A nanobody against the RUN domain of PLEKHM2

The target is the RUN domain of human pleckstrin homology domain-containing family M member 2 (PLEKHM2). The site is a mostly helical surface with adjoining loops, where charged and nonpolar side chains lie close together.

Target sequence: RNHDKVLQRLCEHLDHALLYGLQDLSSGYWVLVVHFTRREAIKQIEVLQHVATNLGRSRAWLYLALNENSLESYLRLFQENLGLLHKYYVKNALVCSHDHLTLFLTLVSGLEFIRFELDLDAP

The binder is a nanobody of 117 residues, which starts as: EVQLVESGGGLVQPGGSLTLSCAASGFTFSIISMAWYRQAPGKKRELVAYIYSDGITNYMKSVKGRFTISRDNAKNSVYLQMNSLRAEDTAVYYCAADDFFRLREYWGQGTLVTVSS

A model of the two together, with the target as the first chain:
């Protein structure tokens, strides 16, 4: 379906931006976002039956943030916590650049109109 | 049902080349991100490379410049070209698909690559 294709491409672009500049690609951004994510959401992601990798957990987190319209809030928290980000990202990572992150937030400001369903019960 | 079937593994000498293939079925391949992972004996499974539905790629540092991931959406297939192979590349290689909307990873059975004199 055209709707699914557009959403998939959007999610891939967001994923790509969040992965840019990571020091360990296999860890994904999951290792960062657990510091900011509420405990029940961490539990929900950690028990996903069909997600076994931290890269997959990173994408599950992205799905949750989009579904809750909280991605912008997380990106602002990243800006306020660059010391922590530098443990996982190189200096020129997109999430570590105030100017690039501000432009990214502007481009994604309309995502609050997109609703995803988190499928935690998928067989 | 989703199926991922790897092929192309085998024994190869150091410095040699090998091409892995993964045939996918049971989903709309053109909108799914694909990856290769590997697991050496006694080690954790690690990402080797991934490729988004639009063809953008990423690689782990130790294989960058030596390995190339590619996809052919008309054939529902993903490939890993492995050049300049080293003993440390010895592992079982797994094809994986990441279905973002279902929060589900799909895995192949694995294909063994052995790099040895």
């Amino acid at each position: 379906r055209n709707h699914d294709k557009v959403l998939q491409r959007l999610c891939e672009h967001l994923d790509h931006a969040l992965l840019y500049g990571l020091q360990d690609l296999s860890s994904g951004y999951w290792v960062l976002v657990v510091h900011f994510t509420r405990r029940e959401a961490i539990k929900q992601i950690e028990v996903l039956q069909h997600v076994a990798t931290n890269l997959g957990r990173s994408r599950a987190w992205l799905y949750l943030a989009l579904n809750e319209n909280s991605l912008e809030s997380y990106l602002r928290l990243f800006q306020e916590n660059l010391g922590l980000l530098h443990k996982y990202y190189v200096k020129n990572a997109l999430v570590c650049s105030h100017d690039h992150l501000t432009l990214f937030l502007t481009l994604v400001s309309g995502l609050e109109f997109i609703r995803f369903e988190l499928d935690l019960d998928a067989p | 049902e989703v199926q991922l079937v790897e092929s192309g593994g085998g024994l190869v000498q150091p410095g040699g080349s090998l091409t892995l293939s993964c045939a996918a079925s049971g989903f709309t391949f053109s909108i799914i991100s694909m990856a290769w992972y590997r697991q050496a004996p006694g080690k954790k499974r690690e990402l080797v490379a991934y490729i988004y539905s639009d063809g953008i790629t990423n690689y782990m540092k130790s294989v960058k410049g030596r390995f190339t991931i590619s996809r052919d959406n008309a054939k529902n297939s993903v490939y890993l070209q492995m050049n300049s192979l080293r003993a440390e590349d010895t592992a079982v290689y797994y094809c994986a698909a990441d279905d973002f909307f279902r929060l589900r990873e799909y895995w192949g059975q694995g294909t063994l690559v052995t790099v040895s004199s």

Residues are numbered sequentially along each chain, without an antibody numbering scheme. All structures and effects described here come from computation, and none has been measured experimentally. Each candidate is made from, and compared with, the best design so far, called the working design.

The first candidate carries F101->Q in CDR3, the third binding loop, where phenylalanine rests against target D4, L7, Q8 and F116. Swapped into the working design, the substitution leaves predicted binding about the same. Glutamine gives up D4, L7 and F116 but hydrogen-bonds to target H3 and Q8, so polar contacts may make up for lost packing. It is not kept.

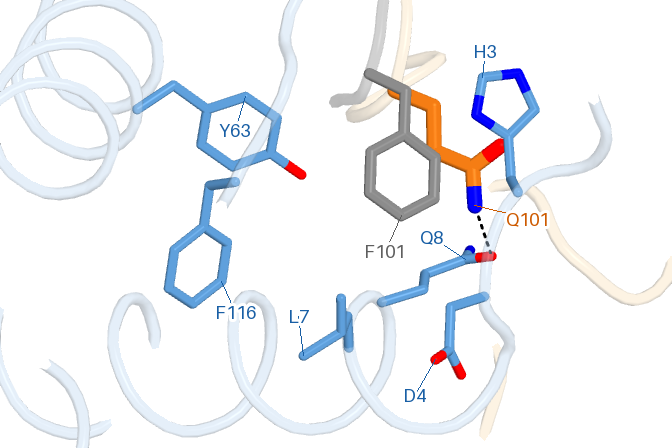
F101->Q near target H3, D4, L7, Q8 and F116, with the old side chain in gray, the new one in orange and target residues in blue. Only one of the repeated predictions is pictured each time, with dashes for its possible hydrogen bonds; the text goes by what most predictions agree on, which may be fewer bonds.

D98->E lengthens a CDR3 side chain that lies against target R59 and forms a salt bridge with it. The modeled complex suggests no real change in binding. Glutamate loses the packing but preserves the salt bridge, so the charge probably matters more than the exact reach. Aspartate stays.

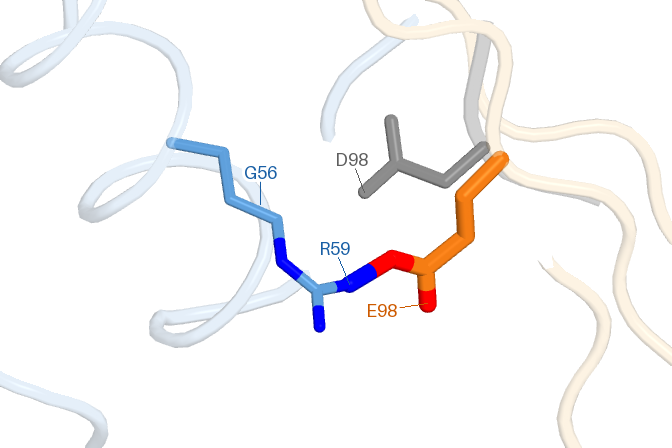
D98->E beside target G56 and R59.

F100->L replaces a CDR3 ring that sits among target C11, R59, L62 and Y63. Carrying it, the binder is expected to attach less firmly. Leucine packs only against R59, although its backbone gains a hydrogen bond to Y63. The smaller side chain seems unable to cover the surface that the flat ring spans, and phenylalanine is retained.

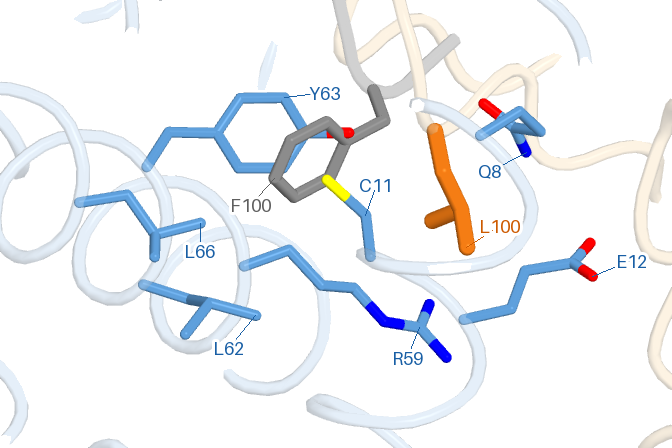
F100->L among target C11, R59, L62 and Y63.

The next candidate pairs S53->T in CDR2 with F101->L. The serine hydrogen-bonds to target E12, while the phenylalanine meets target D4, L7, Q8 and F116. Predicted engagement remains about steady. Threonine adds packing against E12 and a hydrogen bond to target R9, and leucine still reaches D4, L7 and Q8. Losses elsewhere, including the backbone hydrogen bond from binder I31 to target Q8, may offset these gains. The pair is set aside.

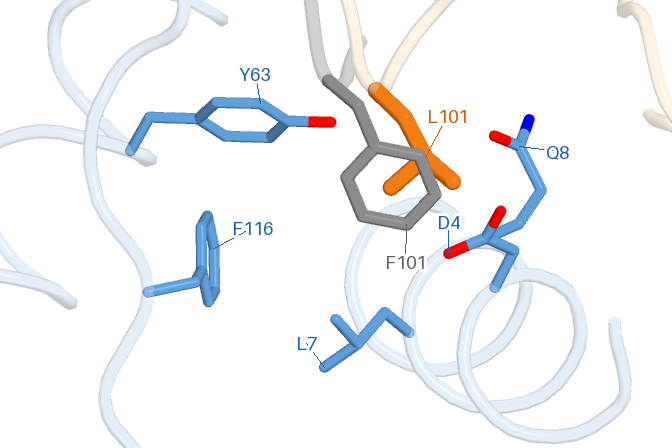
F101->L near target D4, L7, Q8 and F116.

E105->S shortens a CDR3 residue that lies against target V51 and T53 and hydrogen-bonds to target H50, A52 and T53. For this variant, the computed strength of binding probably shrinks. Serine makes no lasting contact with the target, which suggests that glutamate's reach helps hold this edge of the interface in the starting design. Glutamate remains.

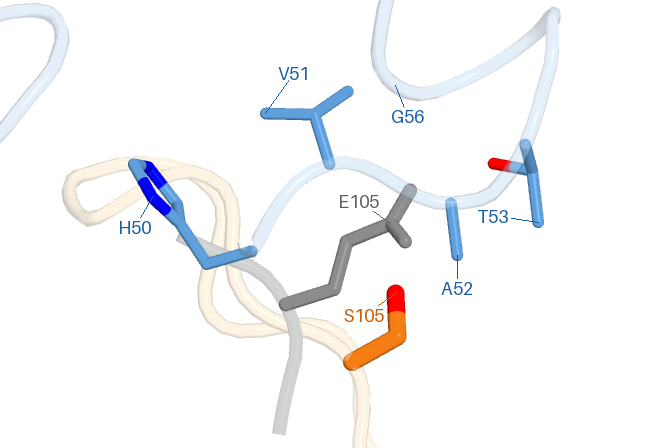
E105->S beside target H50, V51, A52 and T53.

I31->D in CDR1 comes together with N58->L in CDR2. The isoleucine leans on target K5 and bonds through its backbone to target Q8, and the asparagine touches target L25. Swapped into the working design, the pair slightly boosts predicted binding. Aspartate keeps the backbone bond and forms a salt bridge with K5, while leucine spreads across target H16, L19 and L25. Charge pairing and wider nonpolar contact are both plausible causes, and their shares cannot be separated. Both substitutions are carried forward.

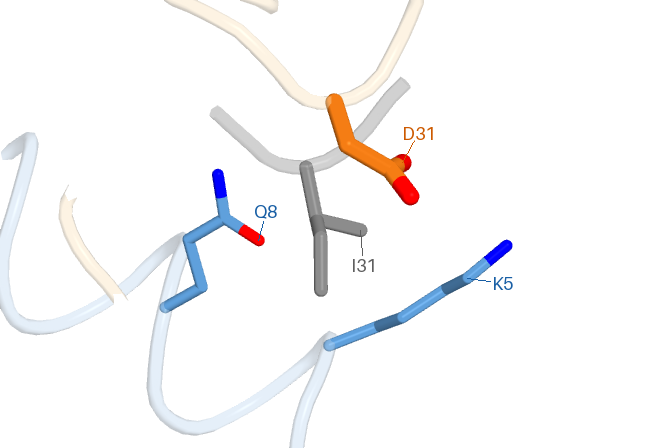
I31->D beside target K5 and Q8.

F101->L now returns alone, in a working design whose phenylalanine touches target D4 and Q8. The modeled complex suggests that it tightens binding slightly. Leucine keeps those neighbors and adds target L7, while binder E105 and W107 gain contact with target V51 and T53, respectively. A branched side chain may fit this stretch of helix a little better, though no benefit showed in the earlier background alongside S53->T. Leucine joins the working design.

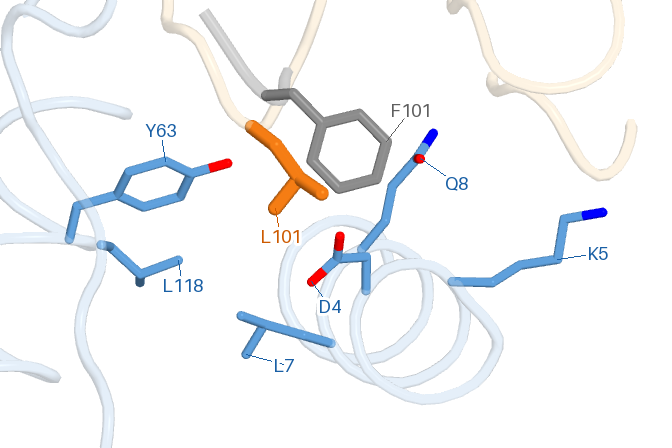
F101->L near target D4, K5, L7 and Q8.

Another candidate combines I32->Y in CDR1 with S53->T. The isoleucine only grazes target Q8, and the serine now hydrogen-bonds to target R9 and E12. Carrying both, the binder is predicted to attach with about equal firmness. Tyrosine finds no stable partner, and threonine gains packing against E12 but loses the bond to R9, perhaps an even trade. The working design is unchanged.

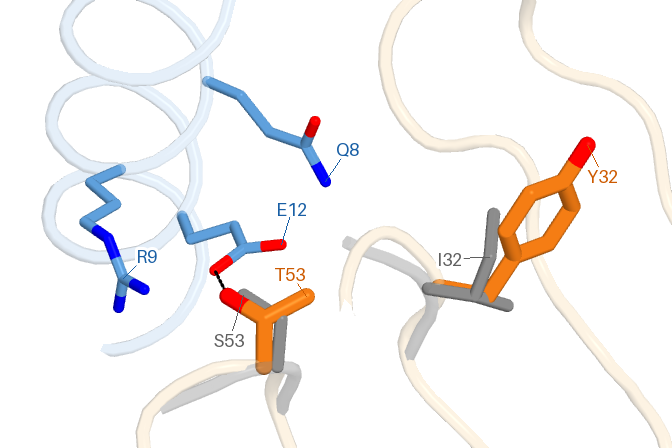
S53->T and I32->Y with target Q8, R9 and E12.

Y59->I alters a CDR2 residue at the fringe of the site, in faint contact with target L25. Engagement in the model likely remains steady. Isoleucine is just as marginal a neighbor of L25, so this side chain appears to contribute little. Tyrosine stays.

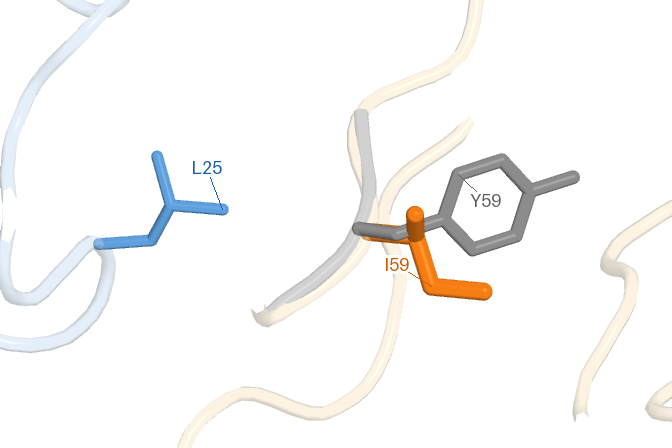
Y59->I near target L25.

I32->Y and S53->T are next joined by S33->P and D54->S. Binder I32 brushes target Q8, binder S33 and S53 both hydrogen-bond to target E12, the latter also to target R9, and binder D54 holds its negative charge close to that of E12. For this variant, the predicted strength of binding grows slightly. Threonine bonds to R9 and E12 and nestles against E12, the proline and the new serine make only glancing contacts, and tyrosine has no steady one. Binder E105 loses part of its hold on the target.

Relief of the repulsion with target E12 is a reasonable explanation, since I32->Y and S53->T together made little difference before, but no candidate separates D54->S from S33->P. All four substitutions are carried forward.

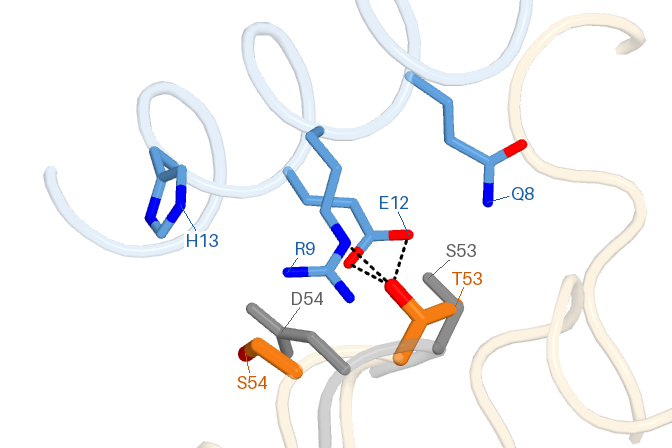
S53->T and D54->S with target Q8, R9, E12 and H13.

The following candidate carries Y52->E, L58->I, Y59->V and L101->H. Binder Y52, in CDR2, lies across target E12, D15 and H16 and hydrogen-bonds to D15 and the H16 backbone. Binder L58 covers target H16, L19 and L25, binder Y59 skims L25, and binder L101 meets target L7, Q8 and C11. Swapped into the working design, the set severely impairs predicted binding and is dropped. The binder can no longer be placed reliably, so its new contacts are unknown. A glutamate beside the acidic E12 and D15 could well be repelled, but the other substitutions may share the blame.

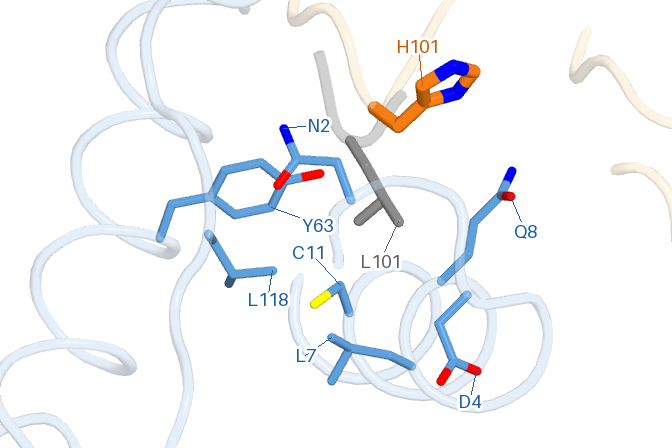
L101->H with target D4, L7, Q8, C11 and Y63.

T53->Q, Y59->L, F100->Y and L103->H are also tried as a group. Binder T53 bonds to target R9 and E12, and binder Y59 skims target L25. In CDR3, F100 now contacts target Q8, C11, E12, D15, R59 and Y63, while the binder's L103 sits among target V51, R59, A60, Y63 and L120. The modeled complex suggests that the group loosens binding greatly. No trustworthy arrangement of the two proteins emerges. Adding polar groups to two closely packed nonpolar side chains may be costly, although no single substitution can be held responsible. None is kept.

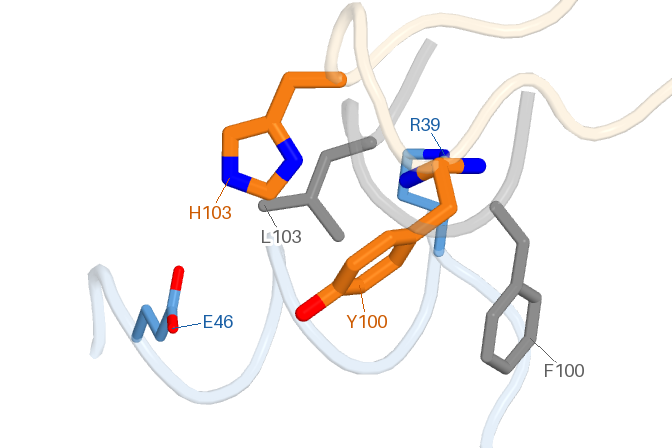
L103->H and F100->Y near target R39 and E46, with the old binder laid onto the new pose.

A further candidate combines Y52->L, T53->Q, L58->T and F100->W. The tyrosine spans target E12, D15 and H16, the threonine bonds to target R9 and E12, the leucine covers target H16, L19 and L25, and the phenylalanine sits by target C11, R59 and Y63. Carrying these substitutions, the binder is expected to attach far less firmly. Binder L52 lacks tyrosine's hydrogen bonds, binder T58 reaches only H16, and binder Q53 still bonds to E12 but merely touches R9. Tryptophan retains most of phenylalanine's neighbors. The contacts therefore point toward losses in CDR2, without clearing the larger ring. The set is discarded.

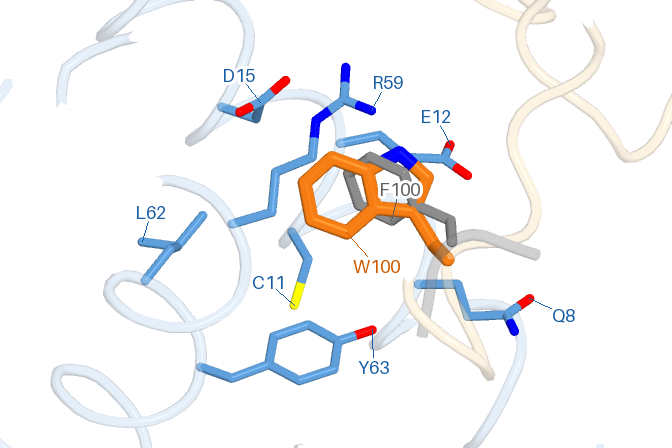
F100->W among target C11, E12, D15, R59, L62 and Y63.

Y52->R changes only the tyrosine that lies over target E12, D15 and H16. This variant's predicted engagement stays about level. Arginine covers the same residues, forms salt bridges with E12 and D15, and hydrogen-bonds to H16. A long, positive hydrogen-bond donor apparently stands in for tyrosine on this acidic patch, with the cost of taking its charge out of water perhaps canceling any gain. Tyrosine is retained.

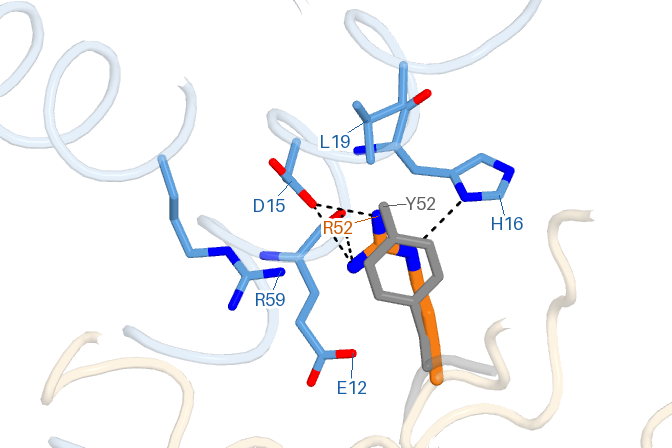
Y52->R beside target E12, D15 and H16.

I56->G removes a CDR2 side chain that rests on target H16. For this variant, the computed strength of binding grows slightly. Glycine scarcely reaches H16, but the backbone of the neighboring binder T57 now hydrogen-bonds to it. Less bulk or more backbone freedom may let the loop settle closer. The substitution is kept.

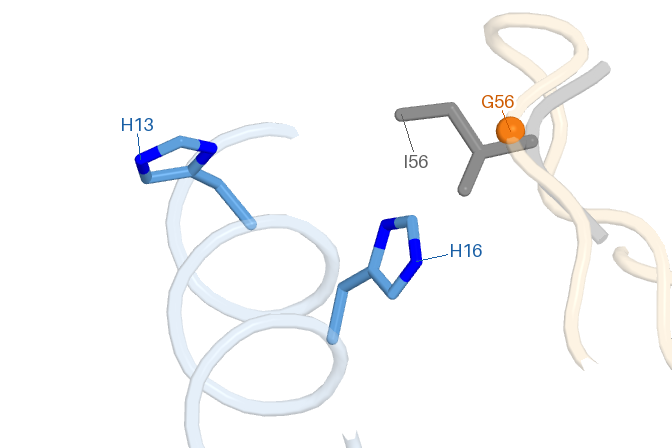
I56->G near target H13 and H16.

The best design overall thus carries I31->D, I32->Y, S33->P, S53->T, D54->S, I56->G, N58->L and F101->L. Although each accepted step is slight, together they give a design predicted to bind far better than the start, with a confidently modeled interface.

Final sequence: EVQLVESGGGLVQPGGSLTLSCAASGFTFSDYPMAWYRQAPGKKRELVAYIYTSGGTLYMKSVKGRFTISRDNAKNSVYLQMNSLRAEDTAVYYCAADDFLRLREYWGQGTLVTVSS

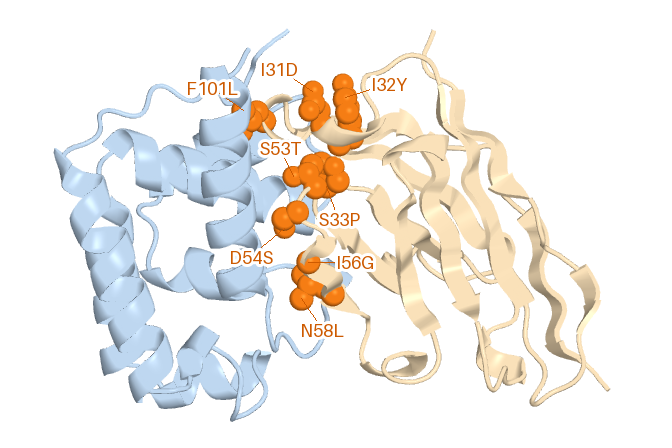
The whole final complex, with the target in pale blue, the binder in pale orange and the side chains that differ from the start as orange spheres.

The predictions favor a binder that brings a nonpolar CDR3 against the surface around target R59 and Y63. Binder position 100 does better with phenylalanine than with leucine, binder L103 packs alongside it, and either acidic residue at 98 pairs with target R59. Position 101 tolerates several side chains, with a slight edge for leucine. Glutamate is probably preferable to serine at 105, although its contacts fade in the final design.

In the other loops, the favored designs offer tyrosine or arginine at 52 to target E12 and D15, a small hydroxyl side chain at 53, leucine at 58 for target L19 and L25, and aspartate at 31 opposite target K5. They have glycine at 56 and no negative charge at 54, while positions 32 and 59 make little contact. The preferences at 31, 54 and 58 rest on grouped substitutions, as do the strongest warnings. The predictions go heavily against combinations that put an acidic or purely aliphatic residue at 52 while replacing leucine at 58, and against one that brings polar groups into both 100 and 103.